The surface this antibody covers includes helical residues, an exposed leucine and proline, several aspartates, a pair of arginines and a stretch near the C-terminus. It belongs to the molybdopterin synthase sulfur carrier subunit from Alphaproteobacteria.

Target sequence: MKLVYFASVREAIGLSSEEFDVPQDACTVGDLVVRISARSEDHARALHDLPRLRFALDQNMATADTPLLGAQELAIFPPVTGG

Starting Fv: VH: EVQLVESGGGLVQPGGSLRLSCAASGFTFSFSYMNWVRQAPGKGLEWVGEIKLKLNSYTTHYAESVKGRFTISRDDSKNSLYLQMNSLKTEDTAVYYCARIDVTYLNPFSDGWGFDPWGQGTTVTVSS VL: DIVMTQTPLSLSVTPGQPASISCKSSQSLLPEFGGTDLNWVLQKPGQSPQRLIYEVSKRDSGVPDRFSGSGSGTDFTLKISRVEAEDVGVYYCMQLVSLTTFGQGTKLEIK

Every structure and outcome here reflects how a predictive model sees the interface, and none is a laboratory measurement. Each variant is built on and compared with the reference, the best design so far. Numbering runs sequentially along each chain. Antibody residues are marked heavy or light, and all others belong to the target.

## Variant 1: heavy 103 and 111

Heavy Val103→Asp + heavy Asp111→Ser seems to enhance predicted affinity greatly. Both positions lie in CDR-H3. Heavy Asp111 pairs with Arg54, on a target strand, while heavy Val103 only grazes Pro51. After the swaps, heavy Asp103 takes over the salt bridge and the serine hardly reaches Arg54. Heavy Leu53 also gains contact with Pro51, and heavy Pro108 with Met61. The negative charge may be better placed, though neither swap can be credited alone. This becomes the reference.

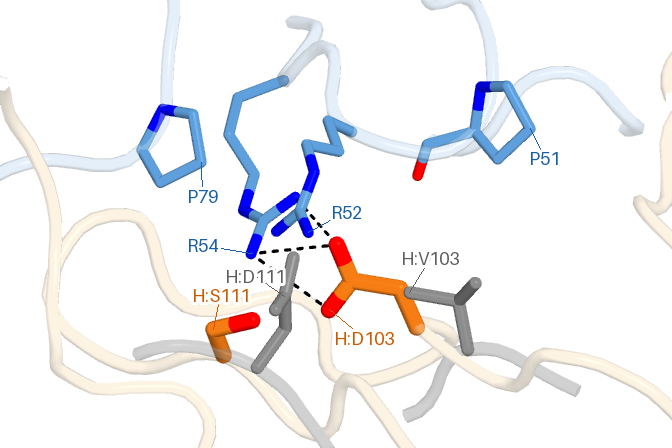
Heavy Val103→Asp + heavy Asp111→Ser, with old side chains in gray, new ones in orange, and target Pro51, Arg52, Arg54 and Pro79 in blue. In every panel, a dashed line is a polar contact in that particular model; the text counts only contacts that most of the models share.

## Variant 2: heavy 103

Heavy Asp103→Leu is flagged as probably binding far more loosely than the reference. Leucine branches like aspartate but has no charge to offer Arg54. The model cannot place this variant reliably, so a lost salt bridge is only a plausible explanation. The aspartate stays.

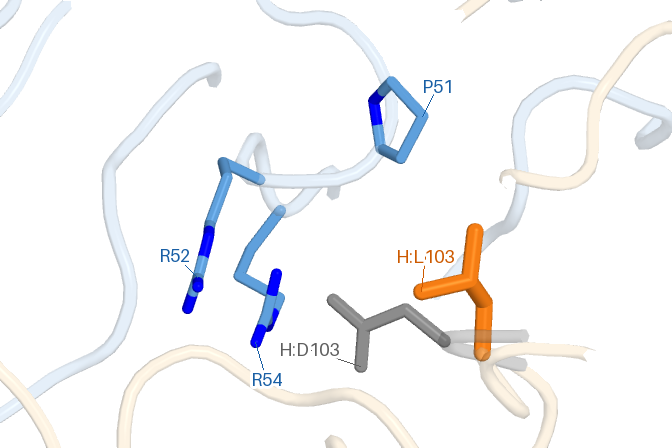
Heavy Asp103→Leu, with target Pro51, Arg52 and Arg54.

## Variant 3: heavy 30

For heavy Ser30→Arg, the model predicts improved binding to the target. The serine, in CDR-H1, has no lasting partner, whereas arginine forms a salt bridge with Asp31 on a target helix. Its length and positive charge probably let it engage an acid beyond serine's reach. The swap is carried forward.

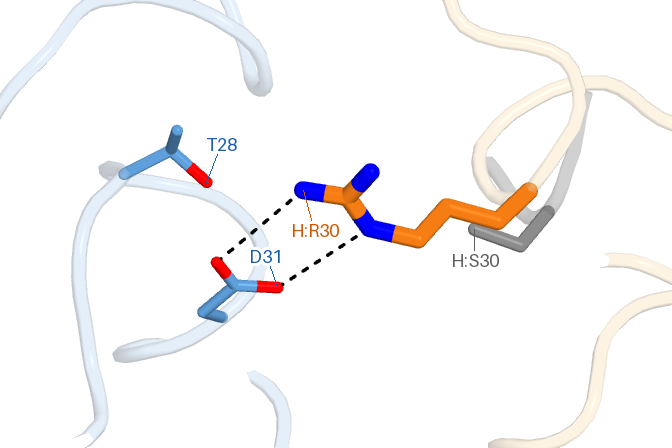
Heavy Ser30→Arg, with target Thr28 and Asp31.

## Variant 4: heavy 28 and 31

The heavy Thr28→Ser + heavy Phe31→Arg variant is predicted to lose much affinity. Serine keeps the threonine's hydrogen bond to Asp65 but not its packing. Heavy Phe31 lies against Gly30, Leu50, Ala64 and Asp65. Its replacement still touches Gly30 and Ala64, adding salt bridges to Asp31 and Asp65 and a hydrogen bond to target Thr28, but it leaves Leu50. New polar contacts apparently fail to repay the lost packing, though each swap's share is unknown. Neither is kept.

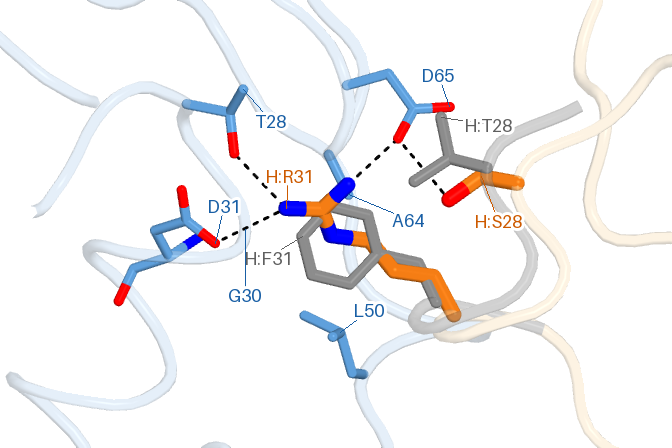
Heavy Thr28→Ser + heavy Phe31→Arg, with target Thr28, Gly30, Asp31, Leu50, Ala64 and Asp65.

## Variant 5: light 31

Light Pro31→Asn, modelled against the target, shows a gain in affinity. The proline, in CDR-L1, makes no consistent contact, and asparagine merely brushes Arg52. Nearby, however, light Phe33 gains packing against Arg52 and Pro79 and a backbone hydrogen bond to Thr81. Proline restricts the backbone, so replacing it may let the loop seat this neighbor better. This variant is the new reference.

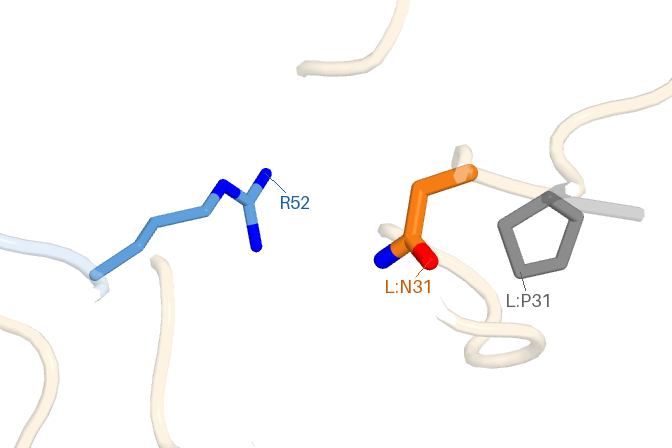
Light Pro31→Asn, with target Arg52.

## Variant 6: heavy 56

Heavy Asn56→Leu seems to diminish predicted affinity sharply. In CDR-H2, the asparagine hydrogen-bonds to the backbone of His48. Leucine can rest against that residue but cannot make the bond, and adjacent heavy Leu55 loses Val34 and Leu50. The amide probably helps hold the loop in place, and it is retained.

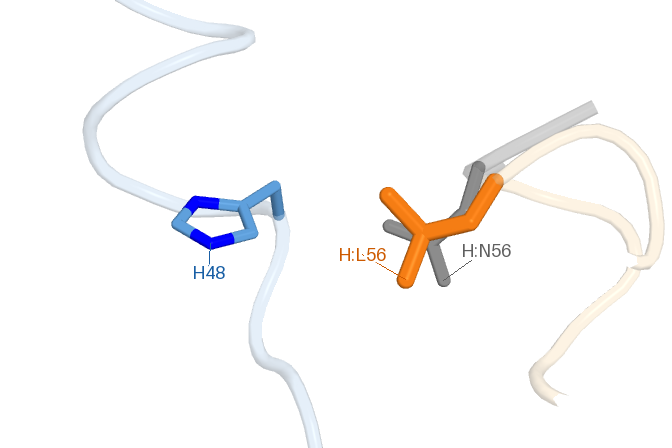
Heavy Asn56→Leu, with target His48.

## Variant 7: heavy 31 and 113

The model flags heavy Phe31→Ser + heavy Trp113→Ile as probably much looser than the reference. Serine scarcely reaches Gly30, Leu50 and Ala64, which the phenyl ring covers. In CDR-H3, isoleucine keeps the tryptophan's contacts with Pro51 and Arg52. Meanwhile heavy Asp103 gives up Arg54 and sits near the like-charged Asp65. Lost bulk and charge repulsion could both contribute, but the swaps cannot be separated. Both are dropped.

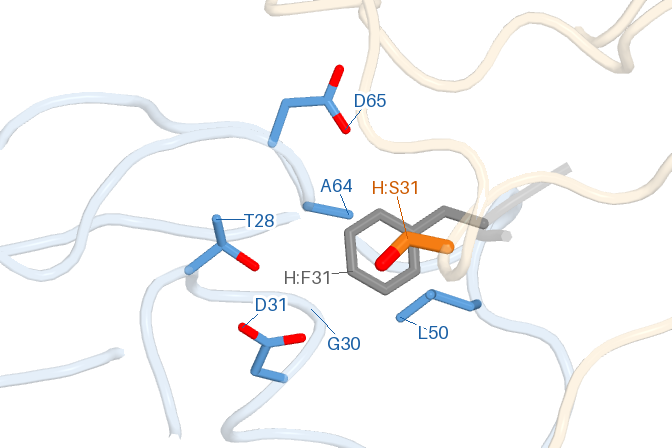
Heavy Phe31→Ser, with target Thr28, Gly30, Asp31, Leu50, Ala64 and Asp65.

## Variant 8: heavy 110 and light 33

The prediction for heavy Ser110→Lys + light Phe33→Ile is impaired binding. Heavy 110, in CDR-H3, keeps its backbone hydrogen bond to Arg54. Light Ile33 holds only Pro79, giving up Arg52, Pro78 and the bond to Thr81. The missing ring is one likely cause, and a positive lysine near Arg54 could be another. The reference stands.

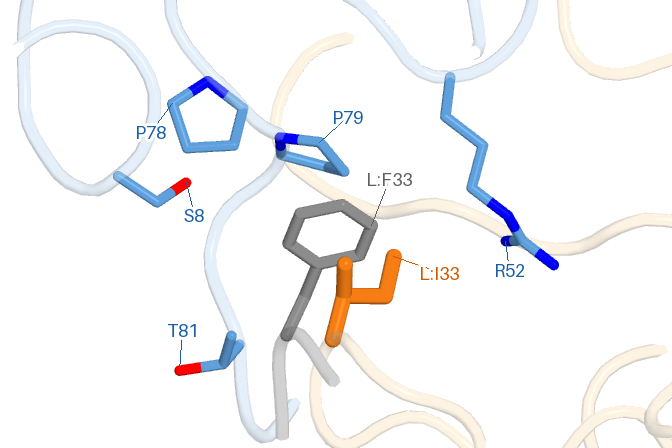
Light Phe33→Ile, with target Ser8, Arg52, Pro78, Pro79 and Thr81.

## Variant 9: heavy 108

The heavy Pro108→Trp variant roughly keeps its computed affinity. The larger CDR-H3 side chain stays on Met61 and also reaches Phe77. Elsewhere, heavy Asp103 loses its salt bridge and light Phe33 its bond to Thr81. Added hydrophobic contact may offset those polar losses. With no net benefit, the proline stays.

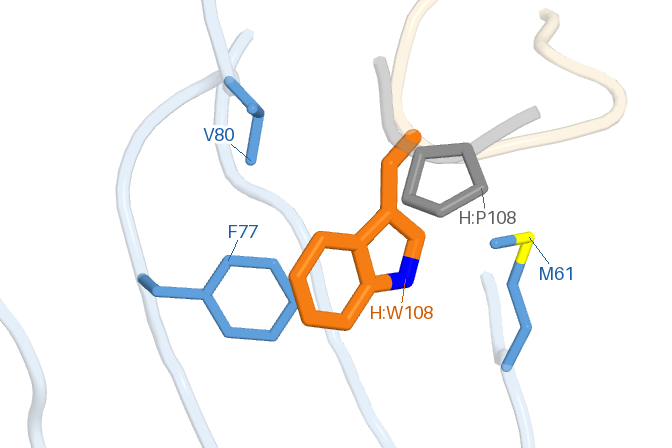
Heavy Pro108→Trp, with target Met61, Phe77 and Val80.

## Variant 10: heavy 30

Heavy Arg30→Asn, assessed against the target, gives a predicted loss in affinity. The short, neutral amide finds no stable partner, so the salt bridge to Asp31 disappears. Heavy Phe31, heavy Leu53 and heavy Leu55 also shed some packing. Together with the original serine, this suggests that the position needs reach and charge as well as polarity. Arginine remains.

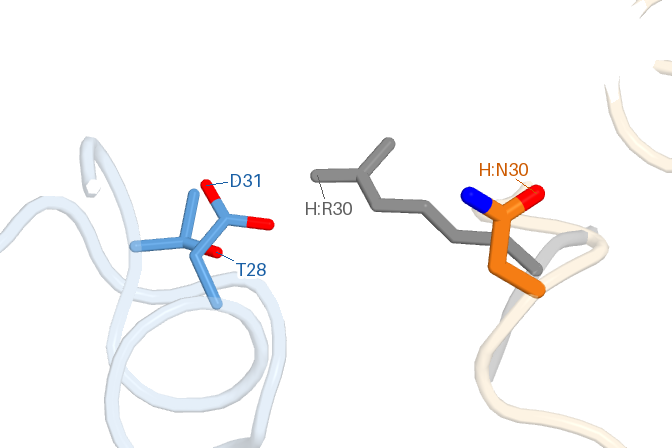
Heavy Arg30→Asn, with target Thr28 and Asp31.

## Variant 11: heavy 31

Heavy Phe31→Asn appears to cut modelled affinity steeply. Of the ring's contacts with Gly30, Asp31, Leu50, Ala64 and Asp65, asparagine preserves only Leu50. This swap isolates the position and agrees with the paired variants that put arginine or serine here: the patch seems to need a broad, nonpolar face. Phenylalanine is kept.

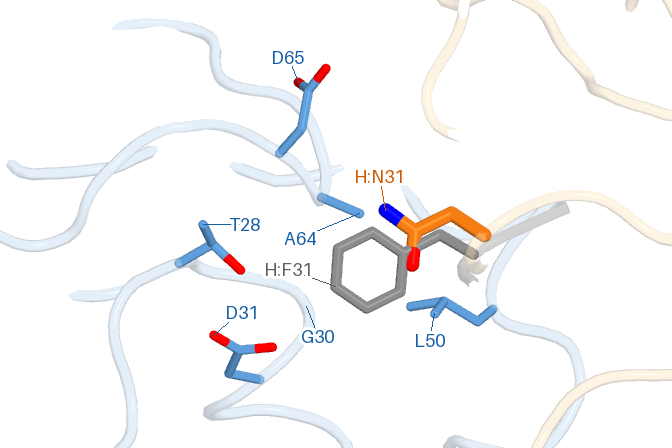
Heavy Phe31→Asn, with target Thr28, Gly30, Asp31, Leu50, Ala64 and Asp65.

## Variant 12: heavy 55 and 105

Heavy Leu55→Ala + heavy Tyr105→Phe is expected to bind more loosely than the reference. In CDR-H2, the leucine spans Val34, His48 and Leu50, while alanine reaches only Val34. In CDR-H3, the tyrosine has no regular contact, but phenylalanine settles among Gly30, Val33, Leu50, Pro51, Phe55 and Ala64, bonding backbone to backbone with the last. Heavy Asp103 loses Arg54, and heavy Phe109 loses Val80. The new packing may come at the expense of the existing fit, though neither swap is tested alone. The pair is set aside.

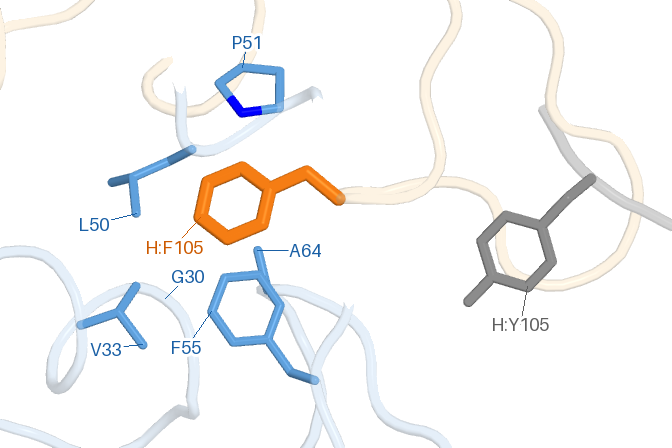
Heavy Tyr105→Phe, with the old binder laid onto the new pose beside target Gly30, Val33, Leu50, Pro51, Phe55 and Ala64.

## Variant 13: light 96

For light Leu96→Tyr, the model reports weaker binding. Either side chain at this CDR-L3 position only skims Arg52, and the changes appear in the other chain. Heavy Ser111 gains contacts with Arg52 and Pro79, but heavy Leu53 and heavy Trp113 lose Pro51, and heavy Asp103 loses its salt bridge. The bulkier ring may nudge the heavy loops out of position. Leucine stays.

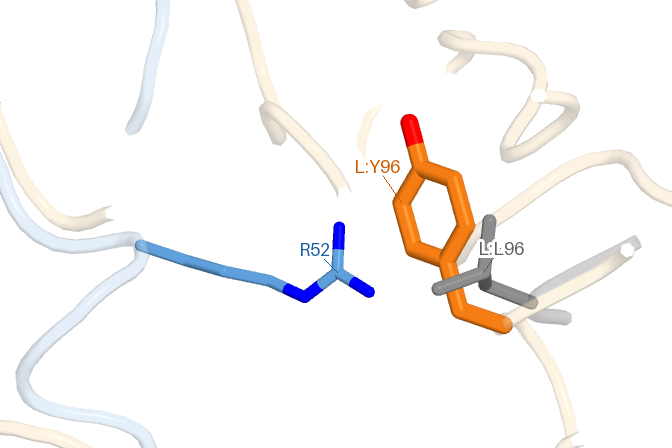
Light Leu96→Tyr, with target Arg52.

## Variant 14: heavy 55 and light 33

The heavy Leu55→Trp + light Phe33→Tyr variant loses a great deal of predicted affinity. Tryptophan retains Val34 and Leu50 but not His48. Tyrosine preserves the packing against Arg52, Pro78 and Pro79, yet the bond to Thr81 is gone, and heavy Phe109 leaves Val80. These modest changes do not fully explain so large a drop. Neither swap is adopted.

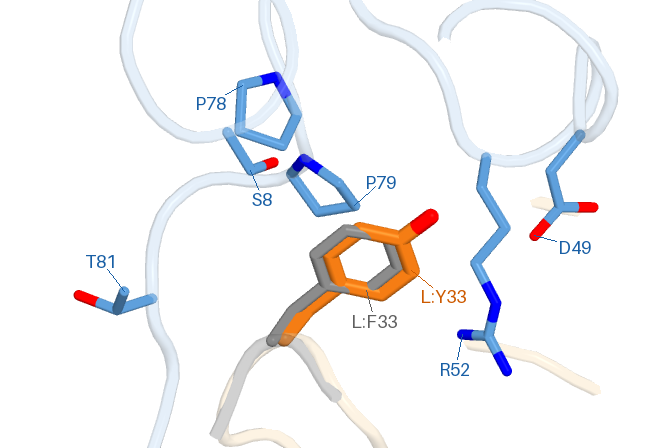
Light Phe33→Tyr, with target Ser8, Asp49, Arg52, Pro78, Pro79 and Thr81.

## Variant 15: light 33

Light Phe33→Tyr alone, modelled against the target, shows essentially no change in affinity. The ring still meets Arg52, Pro78 and Pro79, and the backbone bond to Thr81 survives. The hydroxyl therefore seems tolerated, which points to heavy Trp55, alone or in combination, as the source of the previous loss. The reference is unchanged.

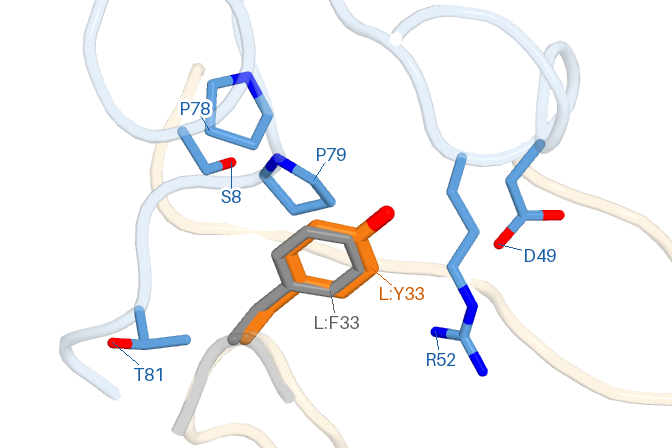
Light Phe33→Tyr, shown among target Ser8, Asp49, Arg52, Pro78, Pro79 and Thr81.

## The resulting design

The best design is variant 5, which carries heavy Ser30→Arg + heavy Val103→Asp + heavy Asp111→Ser + light Pro31→Asn. It is predicted to bind far better than the start, and its interface is modelled with confidence.

Final Fv: VH: EVQLVESGGGLVQPGGSLRLSCAASGFTFRFSYMNWVRQAPGKGLEWVGEIKLKLNSYTTHYAESVKGRFTISRDDSKNSLYLQMNSLKTEDTAVYYCARIDDTYLNPFSSGWGFDPWGQGTTVTVSS VL: DIVMTQTPLSLSVTPGQPASISCKSSQSLLNEFGGTDLNWVLQKPGQSPQRLIYEVSKRDSGVPDRFSGSGSGTDFTLKISRVEAEDVGVYYCMQLVSLTTFGQGTKLEIK

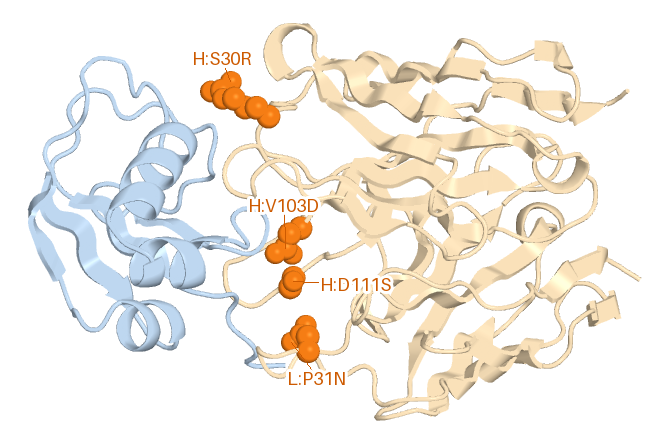
The whole final complex, with the target in pale blue, the binder in pale orange, and side chains that differ from the start as orange spheres.

## What this target wants

The predictions favor nonpolar cover around Leu50 and Pro51, supplied by heavy Phe31, heavy Leu53, heavy Leu55 and heavy Trp113. The case for an aromatic ring at heavy 31 is the clearest. A medium-sized side chain seems to suit heavy 55, although its smaller and larger replacements appear only in pairs.

They also favor well-placed polar partners: a long cation at heavy 30 for Asp31, an acid at heavy 103 for Arg54 (alongside serine at heavy 111), and an amide at heavy 56 for the His48 backbone. Light Asp37 pairs with Arg52 and heavy Tyr33 bonds to Asp49, but neither is varied. Near Pro78 and Pro79, light 33 does equally well with phenylalanine or tyrosine, and light 31 does better with asparagine than proline.

The models argue against polar replacements at heavy 31, leucine at heavy 56 or heavy 103, short neutral residues at heavy 30, and tyrosine at light 96. Extra contacts, such as those of tryptophan at heavy 108, need not raise predicted affinity when established ones are lost elsewhere.